# Shaping a nanobody against a DUF2218 protein from Rothia

Target, a DUF2218 domain-containing protein from Rothia: MSDYPAPETLHHTSRAVVETSRPQRYVKQMVSHMGRKIPIEQIPGGHRLTFNRDNVFRGYADLLVDDAQDDAARLLLLAYGTDAQNLTAVERALGNHLERFGEREGLKVNFS

Starting nanobody: EVQLVESGGGLVQAGGSLRLSCVASGIIIEDSLLAWYRQPPGNERDWVATIVHFFKVYADSVKGRFTVSRDNAKNTLYLQMNSLEPEDTATYYCWDHGRQIWGQGTLVTVSS

Modelled complex:
Amino acid sequence: MSDYPAPETLHHTSRAVVETSRPQRYVKQMVSHMGRKIPIEQIPGGHRLTFNRDNVFRGYADLLVDDAQDDAARLLLLAYGTDAQNLTAVERALGNHLERFGEREGLKVNFS
Amino acid sequence: EVQLVESGGGLVQAGGSLRLSCVASGIIIEDSLLAWYRQPPGNERDWVATIVHFFKVYADSVKGRFTVSRDNAKNTLYLQMNSLEPEDTATYYCWDHGRQIWGQGTLVTVSS
């Protein structure tokens, strides 16, 4: 049982939608890379990352896949922060890693 | 048995509004990743909007005009469509990620 705040109690949030034909591959890369450092749990539609490194809880990230279309899927990145600075840190961790993994495909991550 | 049933489509003049409903049975939509898609005549199915938890995300073409929402007590997903344009003419479908199912669709026709 986690003692971290429930995600709905965090008021600093943003989201990004990334279109790709390979969303599961990128999710696996993200989970494998970041899961060495922070907790990851399965949730409906994907995974939740808990940003608690060095005993400092900063927030969460949800990596969700909308694969309703055969030839283009949507990777949904939901970011949660305890404050604006921590939200930005979560956004940068998600965006920088995904853009690096998807560099050949030219992935861009824009949080709003 | 799990079903999604859309309703609320029809003929409307440009600039008008419609609200679409998607009634779910056999699932609890409260925790589901749910989406609206649309298929214009003679074209591929396009993503419109997604709701998951309290997050709502929209295709750029509908931002500011469409609002997705849900009523957990009625187990119903809604799409409020305002400022409709002829380019919004399509059959609208709801989709549930958890069960990987589509509704049957409801036709929206926007006349100029």

The target site is a sheet surface where Val17, Leu64, Leu76, Leu78 and Tyr80 lie among polar residues such as Thr13 and Arg15. Beside it are the Pro44–Gly45 loop and an acidic stretch running from Asp66 to Asp71. The nanobody sets CDR2 against the sheet, while CDR3 and part of its framework meet the acidic stretch. Numbering is sequential along each chain, not by an antibody scheme.

Every structure and every effect on binding described here comes from calculation rather than experiment. Each mutant is made from, and compared with, the parent sequence, meaning the best design so far. Edited residues always belong to the nanobody.

## H97I and Q100K

In CDR3, His97 touches target Gly45 and hydrogen-bonds to the Val65 backbone, while Gln100 hydrogen-bonds to target Asp67. Editing both gives a predicted gain, and this mutant becomes the parent sequence. Ile97 rests against target Asp66, Lys100 forms a salt bridge with Asp67, and nanobody Trp95 gains a hydrogen bond to Asp66. Charge pairing plausibly helps, though neither edit is tested alone.

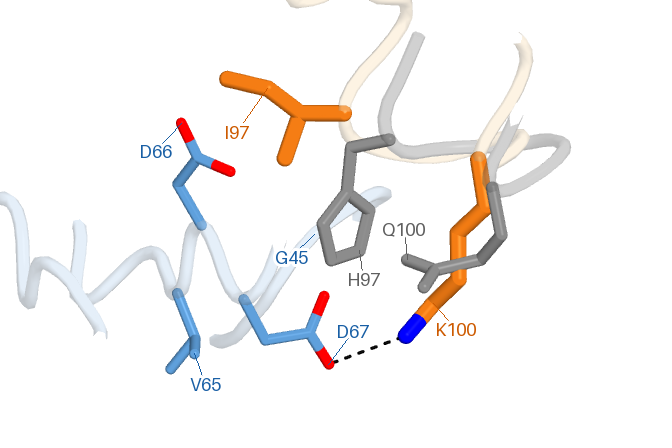
H97I and Q100K near target Gly45, Val65, Asp66 and Asp67, with old side chains gray, new ones orange and target residues blue. These views use one predicted model apiece and draw its polar contacts as dashes; the discussion ignores those that don't recur across predictions.

## F55D

Phe55 of CDR2 lies against target Thr13, Arg15, Leu78 and Tyr80. With aspartate here, predicted binding is weaker. Asp55 forms a salt bridge with Arg15 but leaves the other residues, suggesting that an ion pair cannot replace the ring's broad coverage.

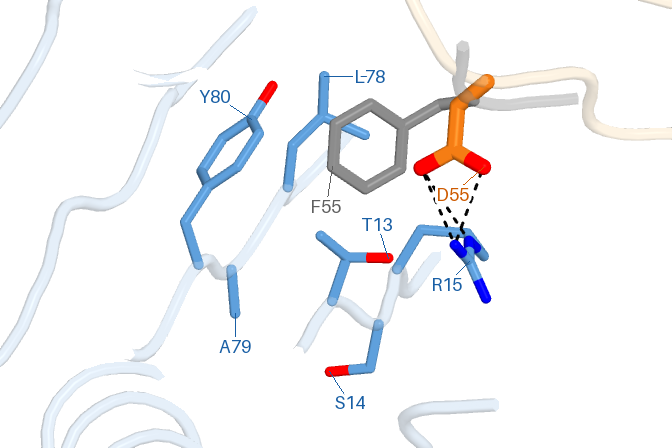
F55D beside target Thr13, Arg15, Leu78 and Tyr80.

## L33N and F55Y

Leu33 of CDR1, which contacts target Pro44 and Leu64, becomes asparagine, and Phe55 acquires a hydroxyl. The calculation strongly disfavors the pair. Asn33 only grazes its former partners, and Tyr55 keeps just target Arg15. Lost nonpolar contact at either position could be responsible.

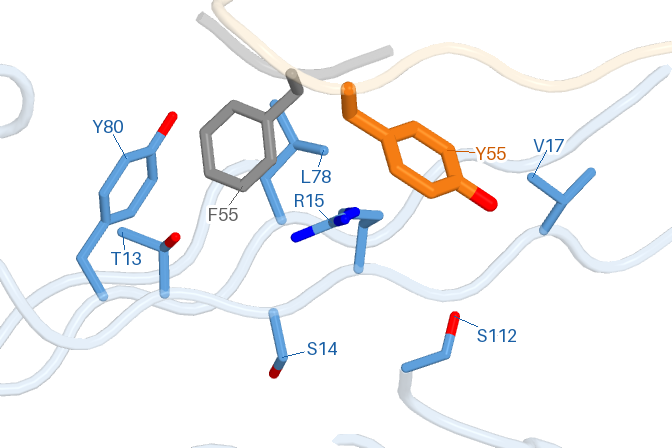
F55Y among target Thr13, Arg15, Leu78 and Tyr80.

## V57S and K100A

Val57 of CDR2 touches target Arg15 and Val17, and Lys100 pairs with target Asp67. Changing both brings a large predicted loss, and the complex cannot be modelled reliably. Removing a nonpolar contact and a salt bridge together may be too costly, but their shares are unknown.

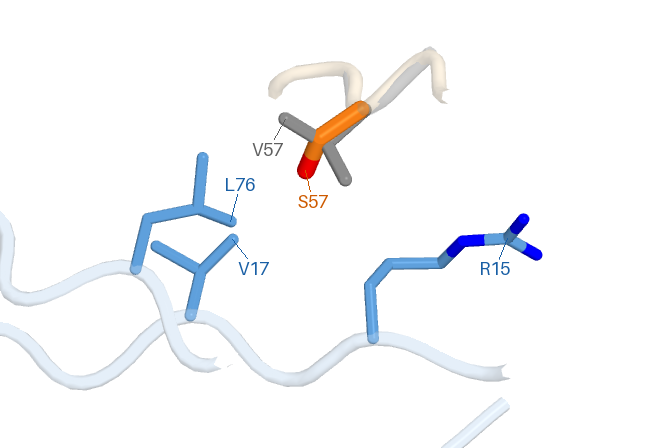
V57S, overlaid on the parent's pose, near target Arg15, Val17 and Leu76.

## A35K, V52W and F55I

Ala35 of CDR1 skims target Asp66, Val52 of CDR2 meets target Leu64 and Leu78, and Phe55 covers its patch of sheet. The triple mutant is expected to be a much weaker binder. Its placement is uncertain, so contacts offer no explanation, although the bulkier lysine and tryptophan might crowd the interface.

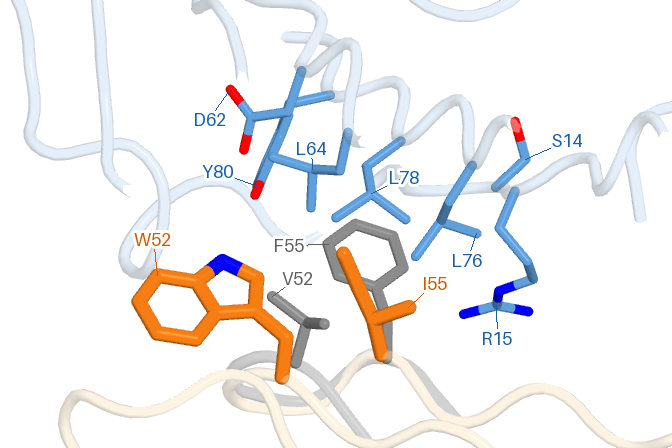
F55I and V52W, overlaid on the parent's pose, near target Arg15, Leu64, Leu78 and Tyr80.

## T50I and F55Y

Thr50 of CDR2 only brushes target Leu76, and its edit accompanies another tyrosine in place of Phe55. Predicted binding is much weaker. Ile50 does settle against Leu76, but Tyr55 misses target Leu78, and nanobody Tyr37 loses target Gln69. Both Tyr55 mutants give up Leu78, which casts suspicion on the hydroxyl without isolating it.

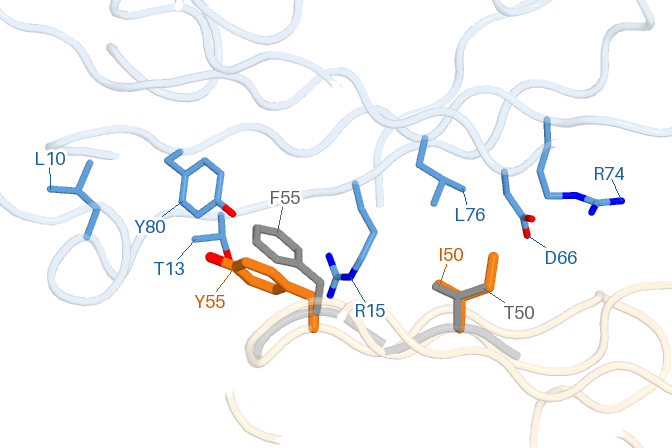
F55Y and T50I with target Thr13, Arg15, Leu76 and Tyr80.

## F55P

Proline replaces the Phe55 ring that spans target Thr13, Arg15, Leu78 and Tyr80. A large predicted loss follows. Pro55 retains only Leu78 and Tyr80, and nanobody Val57 parts from target Val17. Proline's short reach and constrained backbone probably both disturb CDR2.

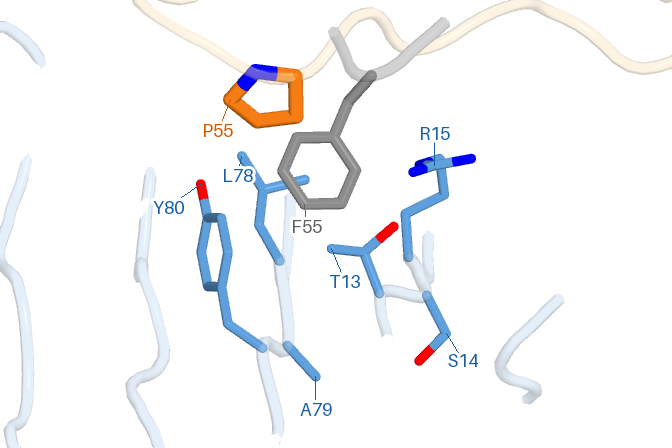
F55P next to target Thr13, Arg15, Leu78 and Tyr80.

## L33F, V52T and F55W

Leu33, Val52 and Phe55 all touch the target's Leu64 or Leu78. Enlarging the first and last while making Val52 more polar is heavily disfavored by the calculation. Phe33 adds target Ile43 and Trp55 hydrogen-bonds to target Thr13, but Trp55 misses Tyr80, Thr52 loses Leu64, and nanobody Trp47 leaves target Val17. The larger rings may displace neighboring contacts.

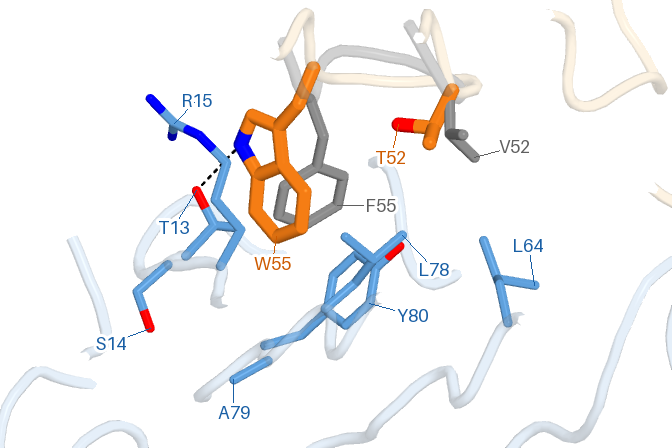
F55W and V52T near target Thr13, Ser14, Arg15, Leu64 and Leu78.

## F55H

Histidine puts a smaller, polar ring in place of Phe55, between target Arg15 and Tyr80. Predicted binding is stronger, and the mutant becomes the parent sequence. His55 keeps contact with target Thr13, Leu78 and Tyr80 while hydrogen-bonding to Arg15 and Tyr80. It apparently satisfies the patch's polar groups without sacrificing coverage.

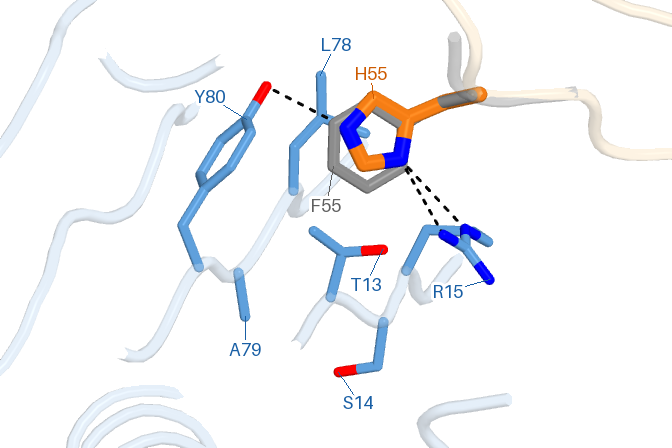
F55H amid target Thr13, Arg15, Leu78 and Tyr80.

## F54I

Phe54 of CDR2 contacts target Glu8, Thr13 and Tyr80. Isoleucine leaves predicted binding about unchanged, and the parent sequence stays. Ile54 touches only Thr13, so the ring's other contacts seem to contribute little.

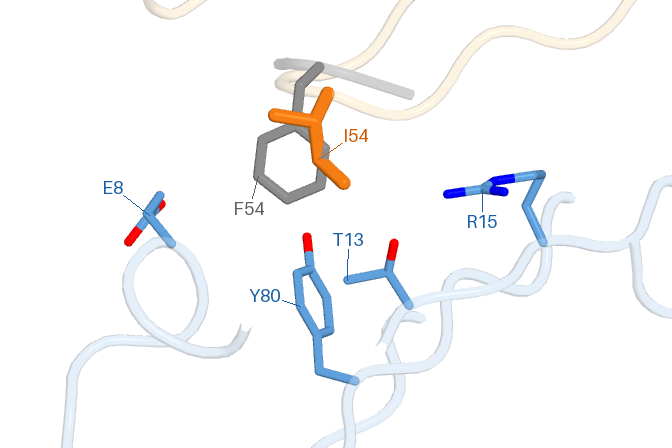
F54I near target Glu8, Thr13 and Tyr80.

## H55I

Isoleucine replaces His55, the hydrogen-bonding partner of target Arg15 and Tyr80. This mutant is expected to be a weaker binder. Ile55 still reaches target Thr13, Arg15, Leu78 and Tyr80, but without hydrogen bonds. Touching the same residues is apparently not enough; the ring's flat shape or its polarity may matter.

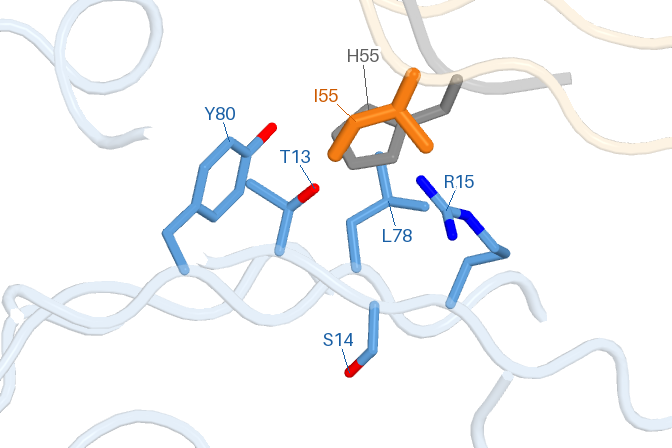
H55I against target Thr13, Arg15, Leu78 and Tyr80.

## H53Y, H55F and G98V

His53 of CDR2 scarcely meets target Tyr80, His55 hydrogen-bonds to target Arg15 and Tyr80, and Gly98 of CDR3 has no stable partner. Together the edits are favored by the calculation and define the new parent sequence. Tyr53 reaches target Leu78, Val98 reaches target Pro44, and Phe55 resumes its earlier contacts. Nanobody Val52 shifts from target Leu64 and Leu78 to Leu76. Since histidine outperformed phenylalanine at 55 earlier, the new contacts at 53 and 98 are the likelier source, though no edit is isolated.

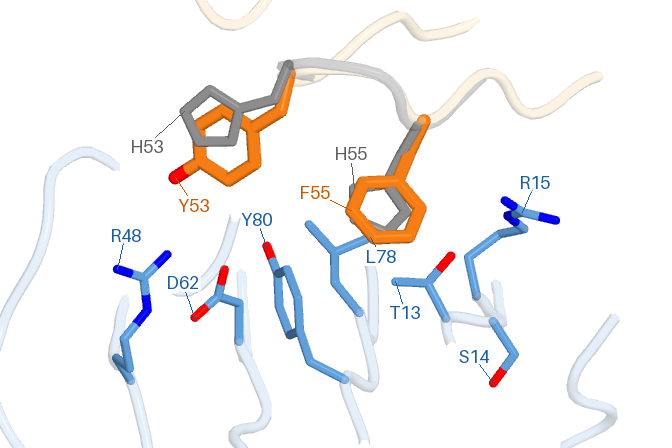
H55F and H53Y near target Arg15, Arg48, Asp62, Leu78 and Tyr80.

## W95V and V98Y

In CDR3, Trp95 hydrogen-bonds to target Asp66 and lies against Ala68, while Val98 meets target Pro44. The result of these edits is a predicted loss. Tyr98 extends to target Gly45, but Val95 loses the hydrogen bond and hardly reaches Ala68. Nanobody Tyr37 also loses close contact with Asp66, hinting that the indole supports its neighbors.

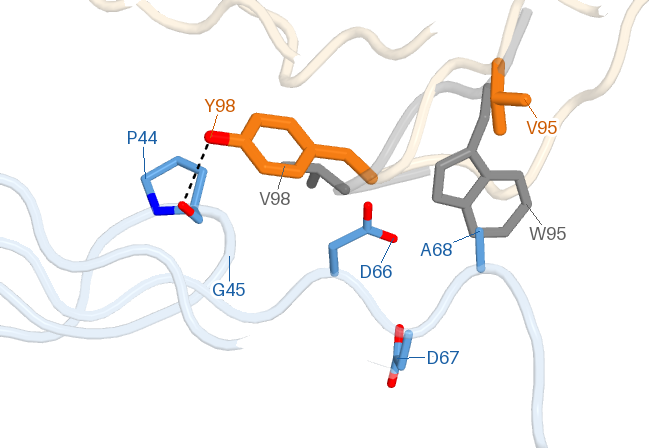
V98Y and W95V with target Pro44, Gly45, Asp66 and Ala68.

## W95L and I97Q

Trp95 and Ile97 both contact target Asp66. With leucine and glutamine in their places, predicted binding is weaker. Gln97 adds a hydrogen bond to the target's Val65 backbone, yet Leu95 makes little contact and Tyr37 again loosens against Asp66. Tryptophan's removal is the likely common cause in these two mutants, although each carries a second edit.

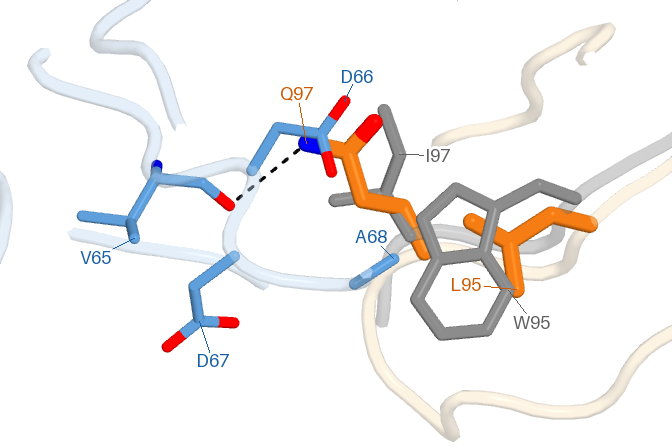
I97Q and W95L beside target Val65, Asp66, Asp67 and Ala68.

## Y53F and K100E

Tyr53, against target Leu78, loses its hydroxyl, and Lys100, paired with target Asp67, reverses charge. The predicted loss is large, and no dependable arrangement of the complex emerges. Repulsion between Glu100 and the target's acidic stretch is plausible, but a role for the hydroxyl cannot be excluded.

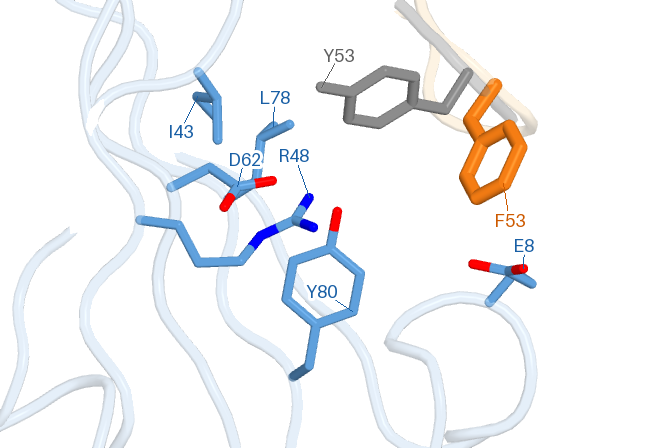
Y53F, overlaid on the parent's pose, near target Arg48, Asp62, Leu78 and Tyr80.

## V57R

Val57 nestles among target Arg15, Val17 and Leu76. Arginine here is expected to make a much weaker binder. Arg57 keeps only Val17, while nanobody Trp47 and Val52 lose target Val17 and Leu76, respectively. A long cation probably fits poorly in a compact site bordered by the target's own arginine.

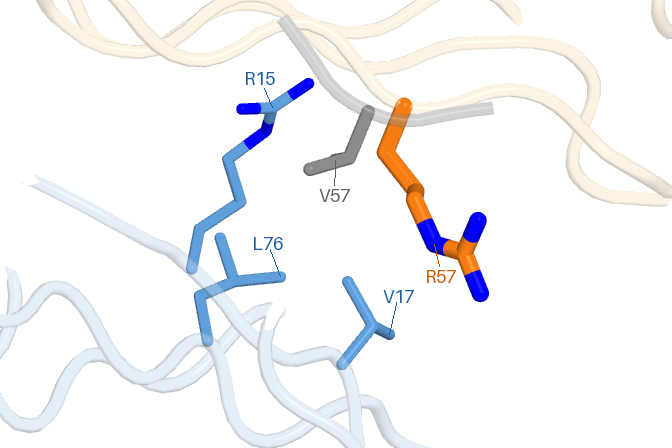
V57R facing target Arg15, Val17 and Leu76.

## L33Y, F54Q and F55V

Leu33 touches target Leu64, Phe54 touches target Thr13, and Phe55 spans the patch from Thr13 to Tyr80. Replacing all three is strongly disfavored by the calculation. Tyr33 hydrogen-bonds to the target's Pro44 backbone, but Gln54 makes only glancing contact with target Glu8, and Val55 keeps just Arg15 and Leu78. Reduced coverage by CDR2 may outweigh the new bond.

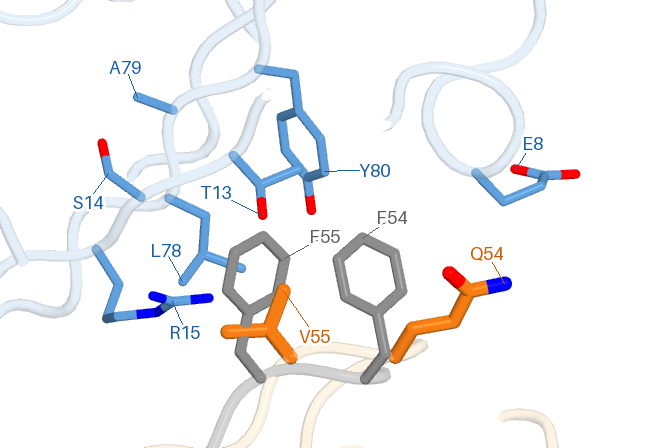
F55V and F54Q near target Glu8, Thr13, Arg15, Leu78 and Tyr80.

## What the target wants from a binder

The best design overall is the H53Y, H55F and G98V mutant: EVQLVESGGGLVQAGGSLRLSCVASGIIIEDSLLAWYRQPPGNERDWVATIVYFFKVYADSVKGRFTVSRDNAKNTLYLQMNSLEPEDTATYYCWDIVRKIWGQGTLVTVSS

It differs from the start by H53Y, H97I, G98V and Q100K. Its predicted binding is much stronger, and its interface is modelled with confidence.

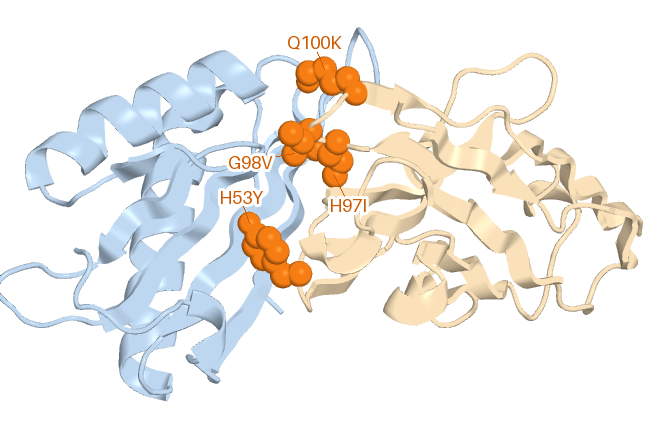
The final complex, with the target pale blue, the nanobody pale orange and side chains that differ from the start as orange spheres.

On the target's sheet, the predictions favor a modest ring at nanobody position 55, either phenylalanine or histidine, covering Thr13, Arg15, Leu78 and Tyr80. Histidine is preferred in the direct comparison but is untested alongside Tyr53 and Val98. Compact, nonpolar valine suits position 57, whereas position 54 tolerates isoleucine. Leu33, Val52 and Tyr53 complete the coverage of the target's leucines.

At the acidic stretch, the predictions favor Trp95 hydrogen-bonding to target Asp66 and Lys100 pairing with Asp67, supported by framework Tyr37, with nonpolar Ile97 alongside and Val98 against target Pro44. These preferences rest on combined edits and are less certain.

The clearest things to avoid are aspartate, proline or isoleucine at 55 and arginine at 57. Larger rings at 55, aliphatic residues at 95 and loss of the positive charge at 100 appear only in disfavored combinations. Across the site, a new hydrogen bond or salt bridge seems a poor trade for established close packing.